# Mutating a nanobody against an Archaeoglobus nucleotidyltransferase domain protein

The starting design is a 113-residue nanobody set against helices and strands of a nucleotidyltransferase domain-containing protein from Archaeoglobus sp. All structures and outcomes here are a model's predictions, plausible but untested by experiment.

Target: MTTDVRAHTVDESEREKIVKKLTEVLRGKEEVIFAYLHGSFLTGNFRDVDVAVYLTESKDVSYELNLEVELKEILKLPVDVRILNSAPLSFRFNVIKNGLILFSRDERARSEFESKTISEYHDFAYFRKRYRREALGI

Starting nanobody: EVQLVESGGGVVQPGGSLRLSCVASRISISFTNMAWYRQTPGNQRDWLATIYVAGYTDYADSVKGRFTVSRDNAKNTVYLQMNSLRPEDTALYYCRDNFRDYWGQGTLVTVSS

Structure prediction before any mutation:
């Protein structure tokens, strides 16, 4: 399999078609409760279409890789897939803050996920700032 | 300046219908998710419905089957068709760009006999 590492550019019409197709495929997978599109695809030139998914249960990296292959075949573009269920806190926060929700089949679950992530991130940031001031004198 | 302007609110009898509109300016709604919320005095805004870029829709249980969200990208407008209205639907109704976090100023719906 060849990896295309060059940056891509698409017009708004093509961007919308990609989002629609991506949403259709992901929504057809019952284990996917909600999904985000994130990264540079949203703002301009991009190397990958970056996708984050929240699943009914956490799965290992083979799920991500298999879904990436399937989506690349369908979209004819490189796709990066990350599972949100066990992703690092800073990644989850970034996806929530800057990502585009593709769909949700359980909005209560998504709202709880976002609220918990935001709360945890702010607690972490507050603790880190206070530690630096009190322990390090900065 | 980006603006979302809701309209179509008014007074209607129980069982009646209203269609709300939300016109966006200075942004395109075609590459964002649009949503409707409502608020009663002393309460937080309640989510009602979302229409996604791909055209799928999702609804709060309290309005599912009675309300329909739609959009016309060419008119840069989102709609909320409200049917079978009840007194508890009385509220200030807001549209929101869920991706960019812009809010309208709201349009008042009153359902009373």
């Amino acid at each position: 399999m060849t990896t295309d590492v060059r940056a891509h550019t698409v017009d708004e019409s093509e961007r919308e078609k990609i989002v629609k197709k991506l949403t259709e495929v992901l929504r057809g997978k019952e284990e996917v409760i909600f999904a985000y599109l994130h990264g540079s695809f949203l703002t301009g030139n991009f190397r990958d279409v970056d996708v984050a998914v929240y699943l009914t249960e956490s799965k290992d990296v083979s799920y991500e890789l298999n879904l990436e292959v399937e989506l690349k075949e369908i979209l004819k573009l490189p796709v990066d897939v990350r599972i949100l269920n066990s992703a690092p806190l800073s990644f989850r926060f970034n996806v929530i803050k800057n990502g585009l929700i593709l769909f949700s089949r359980d909005e209560r679950a998504r709202s709880e996920f976002e609220s918990k992530t935001i709360s945890e991130y702010h607690d972490f940031a507050y603790f880190r700032k206070r530690y630096r001031r009190e322990a390090l004198g900065i | 300046e980006v603006q979302l302007v809701e309209s179509g609110g008014g007074v209607v009898q129980p069982g009646g219908s209203l269609r709300l509109s939300c016109v966006a300016s200075r942004i395109s709604i075609s590459f964002t998710n649009m949503a409707w919320y409502r608020q009663t005095p002393g309460n937080q805004r309640d989510w009602l419905a979302t229409i996604y870029v791909a055209g799928y829709t999702d609804y709060a249980d309290s309005v599912k089957g009675r309300f329909t969200v739609s959009r016309d990208n060419a008119k840069n407008t989102v709609y909320l068709q409200m049917n079978s209205l009840r007194p508890e639907d009385t509220a200030l109704y807001y549209c929101r760009d869920n991706f960019r976090d812009y809010w309208g100023q709201g349009t008042l719906v009153t359902v009373s006999s």

Numbering is sequential along each chain, without an antibody scheme. In the binder's CDR1, Phe31 rests on target Arg15, Val19, Leu42 and Leu100, while Asn33 hydrogen-bonds to a strand backbone. In CDR2, Tyr52 lies along that strand, and Val53, Ala54 and Tyr56 meet the neighbouring helix. Framework Trp47 touches target Glu107, and Phe99 supplies the CDR3 contact.

Each step mutates the template, meaning the best design so far.

## Tyr52 to Phe

Binder Tyr52 lies against target Ile101, Leu102 and Phe103. The binding prediction for Phe here is a large loss, and the template stands. The model cannot place the variant reliably. Only the hydroxyl is gone, which suggests it matters, though the starting contacts do not show why.

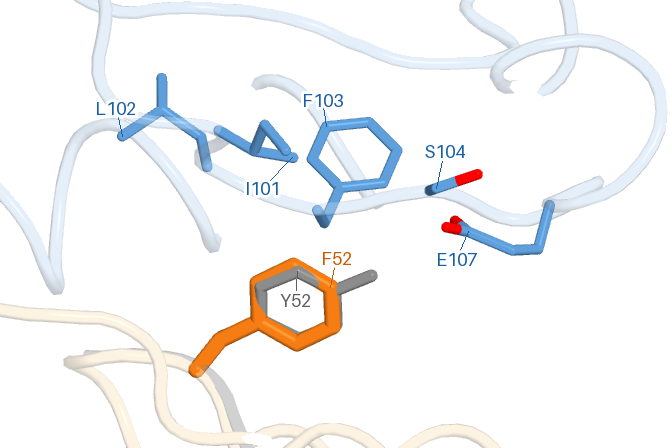
Tyr52 to Phe, overlaid on the template's pose near target Ile101, Leu102 and Phe103, with the old side chain gray, the new one orange and target residues blue. Here and below, any dashes link polar atoms that lie close in one sampled model; the text goes by what most predictions agree on, which may be fewer bonds.

## Phe99 to Trp

Binder Phe99 touches target Leu42, Gly99 and Leu100. Trp is predicted to improve binding and enters the template. It gives up Gly99, keeps both leucines and hydrogen-bonds to the backbone of target Asn98. The likely advantage is that indole combines a hydrophobic face with an NH donor.

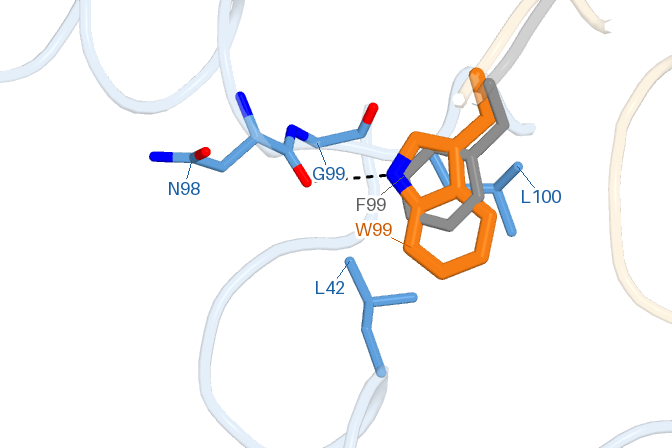
Phe99 to Trp, with target Leu42, Asn98, Gly99 and Leu100.

## Ser28 to Arg

Binder Ser28, in CDR1, has no lasting contact with the target. Carrying Arg, the binder forms a stronger predicted interaction, and the mutation is kept. Arg28 makes a salt bridge with target Glu12, so a long, positive side chain apparently reaches a partner that serine cannot.

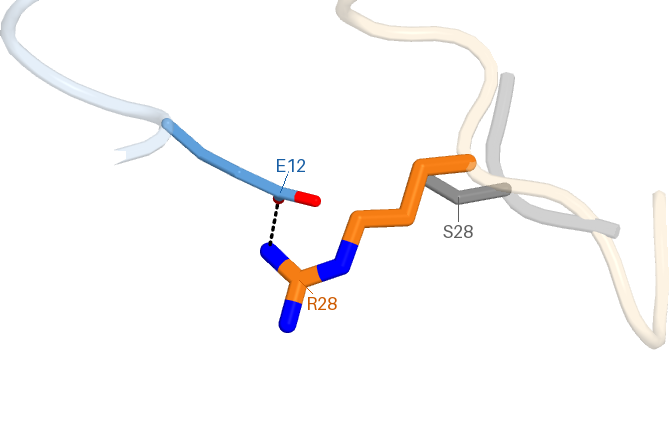
Ser28 to Arg, with target Glu12.

## Tyr52 to Ile

This step replaces the binder ring lying on target Ile101 to Phe103 with a branched aliphatic group. Under Ile, the interface is expected to become much weaker, so Tyr stays. No dependable pose emerges, suggesting that hydrophobicity alone is insufficient.

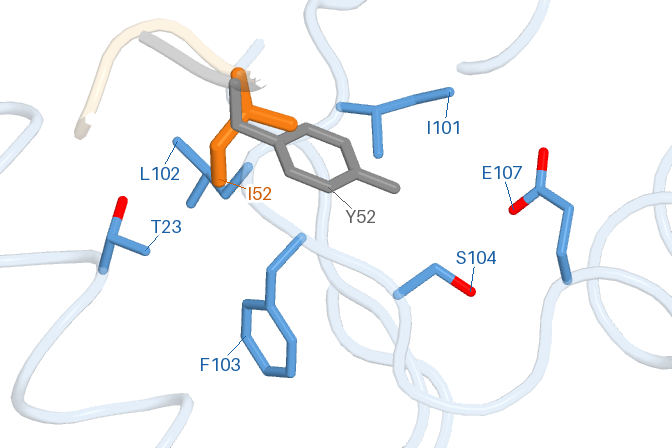
Tyr52 to Ile, overlaid on the template's pose near target Ile101, Leu102, Phe103 and Glu107.

## Tyr52 to Asp

Here a short acid replaces the same binder ring on the target strand. Per the model, binding moves sharply downward, and the template is unchanged. The variant's placement is uncertain. Asp probably covers the hydrophobic residues poorly, and it brings negative charge near target Glu107.

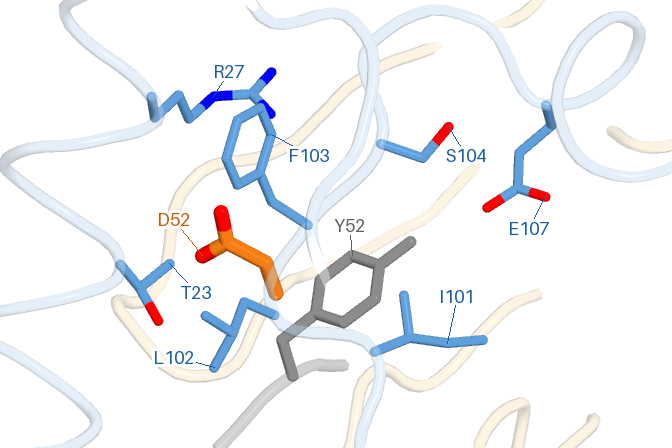
Tyr52 to Asp, with target Ile101, Leu102, Phe103 and Glu107.

## Arg28 to Lys

Binder Arg28 pairs with target Glu12. The predicted result for Lys is a loss of binding, so Arg remains. Lys still forms the salt bridge and also leans against Glu12, so the contacts do not explain the drop. Arginine's broader guanidinium group may suit the carboxylate better.

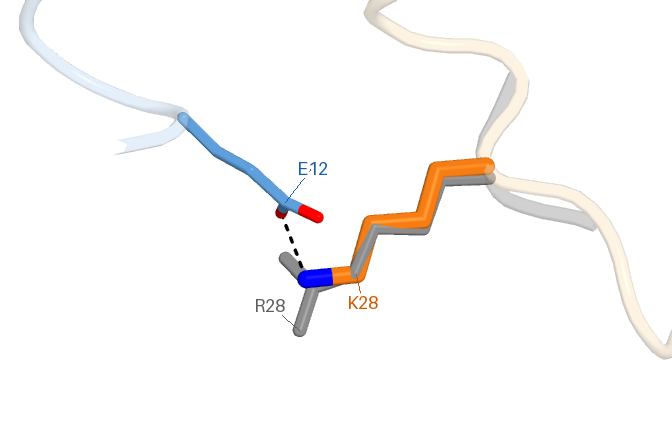
Arg28 to Lys, with target Glu12.

## Tyr56 to Met

Binder Tyr56 rests on Thr23 and Arg27 of the target helix. Met is predicted to reduce binding greatly and is discarded. The model settles on no trustworthy arrangement. A flexible chain may be a poor substitute for a broad, rigid ring.

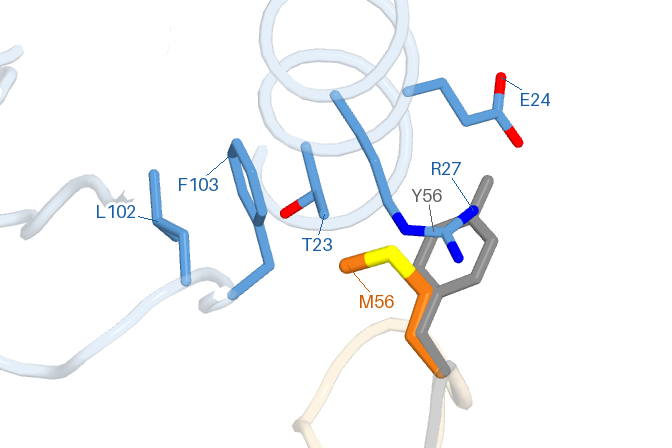
Tyr56 to Met, overlaid on the template's pose near target Thr23 and Arg27.

## Tyr52 to Gly

This mutation removes the binder side chain covering target Ile101 to Phe103. With Gly, the modelled interaction is far weaker than the template's, so Tyr is retained. There is no reliable pose, plausibly because the packing is lost and the loop becomes more flexible.

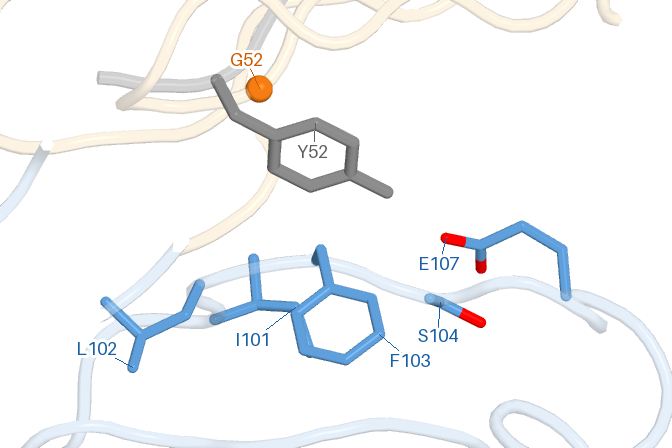
Tyr52 to Gly, with target Ile101, Leu102 and Phe103.

## Asp58 to Asn

Binder Asp58, in CDR2, sits close to the like charge of target Glu107. Under Asn, the interface is expected to strengthen, and this variant becomes the template. Asn58 settles against Glu107 and hydrogen-bonds to the backbone of target Ser104. The amide likely relieves repulsion while adding a donor in much the same space.

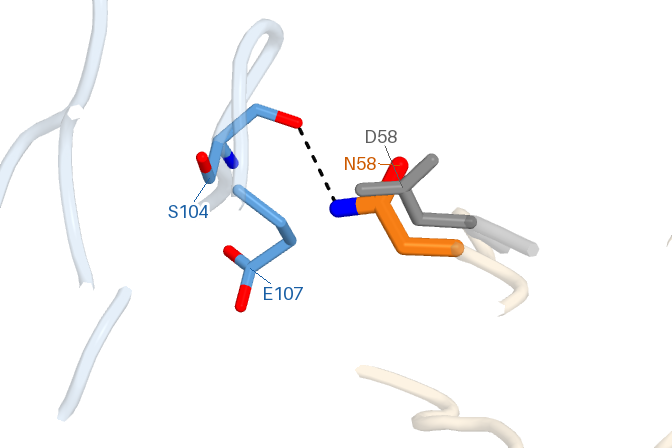
Asp58 to Asn, with target Ser104 and Glu107.

## Trp99 to Phe

Binder Trp99 touches target Leu42 and Leu100 and bonds to the Asn98 backbone. Per the model, binding falls on returning to Phe, so Trp stays. Phe regains Gly99 but loses the backbone bond, and a hydrogen bond the template has acquired between binder Ser30 and target Glu16 also disappears. This supports the inference that the indole NH helps.

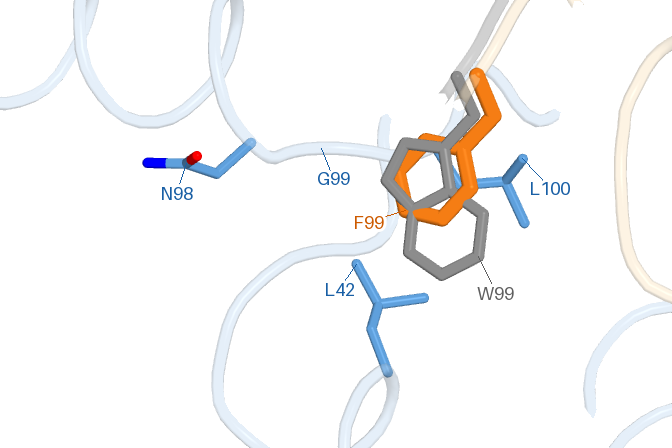
Trp99 to Phe, with target Leu42, Asn98, Gly99 and Leu100.

## Asn33 to Phe

Binder Asn33 hydrogen-bonds to the backbone of target Ile101. The binding forecast for Phe is a large loss, and the template keeps Asn. The ring contacts Leu100 and Ile101 but cannot make that bond. Added packing seems not to compensate for leaving a backbone group without its partner.

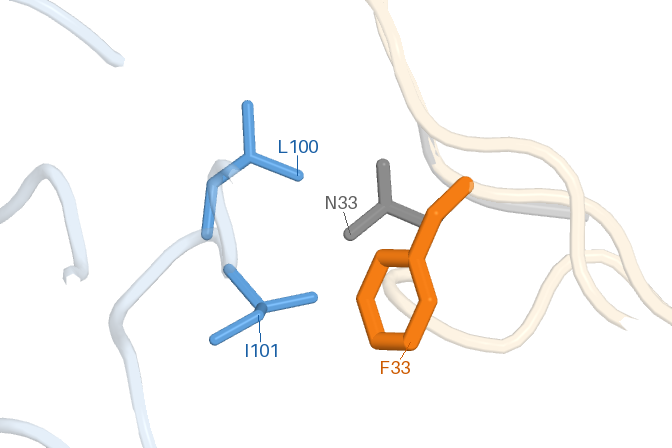
Asn33 to Phe, with target Leu100 and Ile101.

## Asn33 to Asp

An acid of similar shape now replaces the binder amide bonded to target Ile101. Asp is predicted to reduce binding and is not adopted. It touches Ile101 without the hydrogen bond, although binder Asn58 gains one to target Glu107. Neither Asp nor Phe offers a side-chain donor, so the amide NH2 is probably what this site needs.

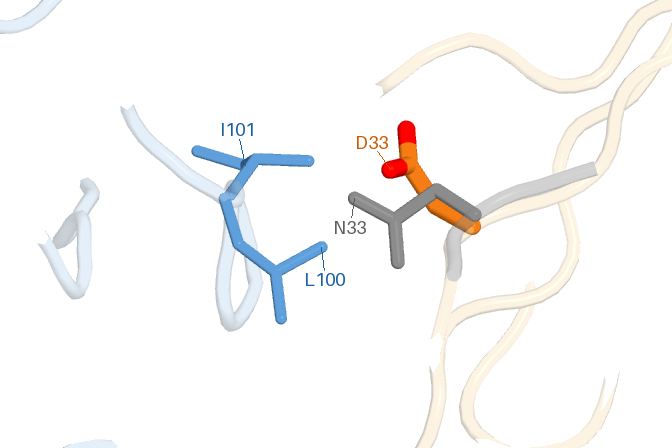
Asn33 to Asp, with target Leu100 and Ile101.

## Tyr52 to Pro

In the current template, binder Tyr52 covers the strand and also hydrogen-bonds to target Glu107. Carrying Pro, the binder has a much weaker predicted interaction, so Tyr remains. The model finds no convincing pose. Proline lacks the ring's reach and hydroxyl, and may distort the loop.

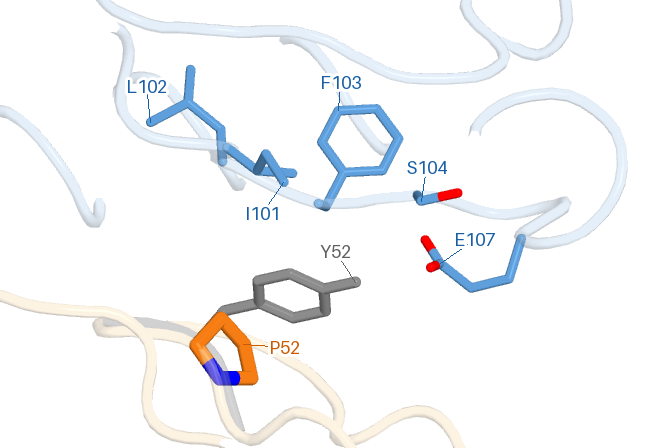
Tyr52 to Pro, overlaid on the template's pose near target Ile101, Leu102, Phe103 and Glu107.

## Ala54 to Pro

Binder Ala54 sits against target Lys20 and Thr23. Under Pro, the interface is expected to weaken, and Ala is kept. Both contacts persist, leaving the loss unexplained, though proline's constrained backbone may suit this turn less well.

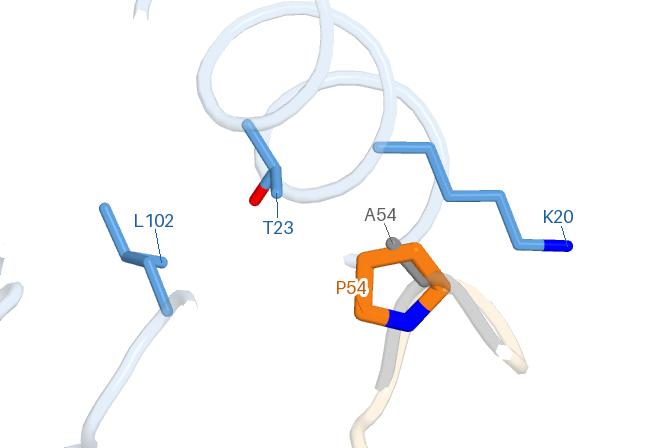
Ala54 to Pro, with target Lys20 and Thr23.

## Tyr52 to Ser

Ser puts a hydroxyl on a short side chain where binder Tyr52 spans the target strand and reaches Glu107. Per the model, binding drops steeply, and the template holds. The pose is again unreliable. A hydroxyl presumably helps only when a ring carries it far enough.

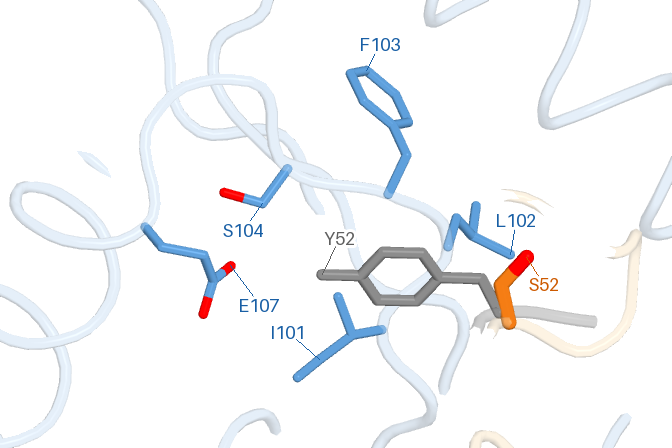
Tyr52 to Ser, overlaid on the template's pose near target Ile101, Leu102, Phe103 and Glu107.

## Tyr56 to Thr

Binder Tyr56 covers both Thr23 and Arg27 on the target. The binding prediction for Thr is a large loss, so Tyr stays. The binder shifts: Thr56 touches only Arg27, while binder Arg28 gains packing against target Glu12. Together with Met, this suggests that the broad ring helps seat the binder on the helix.

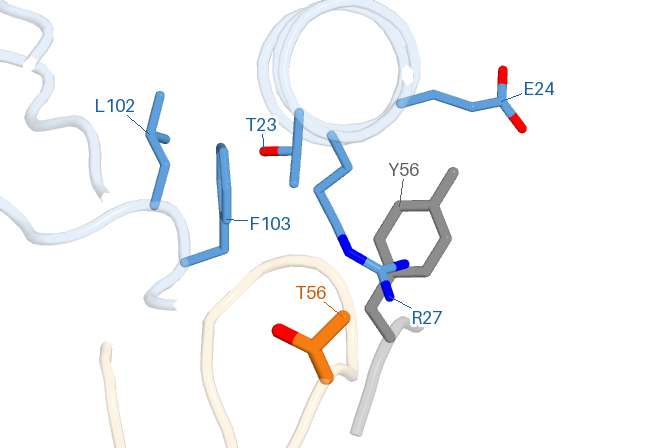
Tyr56 to Thr, with target Thr23 and Arg27.

## Tyr52 to Leu

Leu places a sizeable hydrophobic group where binder Tyr52 contacts target Ile101 to Phe103 and Glu107. It is predicted to reduce binding greatly and is set aside. Leu only grazes the strand, and binder Asn58 loses its bond to target Ser104. The substitutions here collectively suggest a need for both ring and hydroxyl.

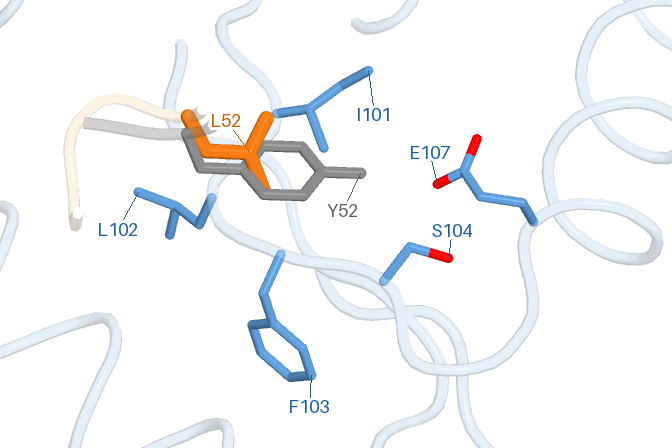
Tyr52 to Leu, with target Ile101, Leu102, Phe103, Ser104 and Glu107.

## The resulting design

The best design carries Ser28 to Arg, Asp58 to Asn and Phe99 to Trp. Its predicted binding is far better than the starting design's, though the model is only moderately sure of the interface.

Final nanobody: EVQLVESGGGVVQPGGSLRLSCVASRIRISFTNMAWYRQTPGNQRDWLATIYVAGYTNYADSVKGRFTVSRDNAKNTVYLQMNSLRPEDTALYYCRDNWRDYWGQGTLVTVSS

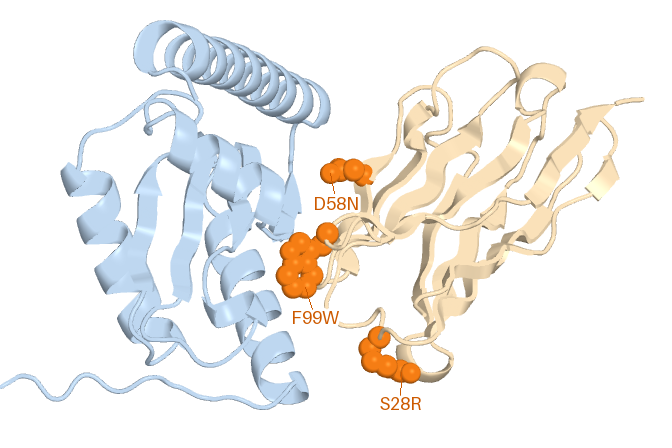
The whole final complex, with the target pale blue, the binder pale orange and side chains that differ from the start as orange spheres.

## What this target wants

The predictions favor hydrophobic packing combined with well-placed hydrogen-bond donors. Binder position 52 calls for tyrosine, with its ring over target Ile101 to Phe103 and its hydroxyl toward Glu107. Binder Asn33, Asn58 and Trp99 engage the target backbone at Ile101, Ser104 and Asn98 respectively, and Trp99 also covers Leu42 and Leu100.

Along the target helix, the model prefers Tyr at binder position 56 and Ala at 54. Arg is favored at 28, although its salt bridge to target Glu12 is not among the final model's steady contacts. Binder Ser30, Phe31, Trp47 and Val53 also touch the target, but their preferences are untested.

The predictions argue against replacing either of these tyrosines, putting acids at binder positions 33 or 58, introducing proline at 54, or trading a backbone hydrogen bond for hydrophobic contact alone.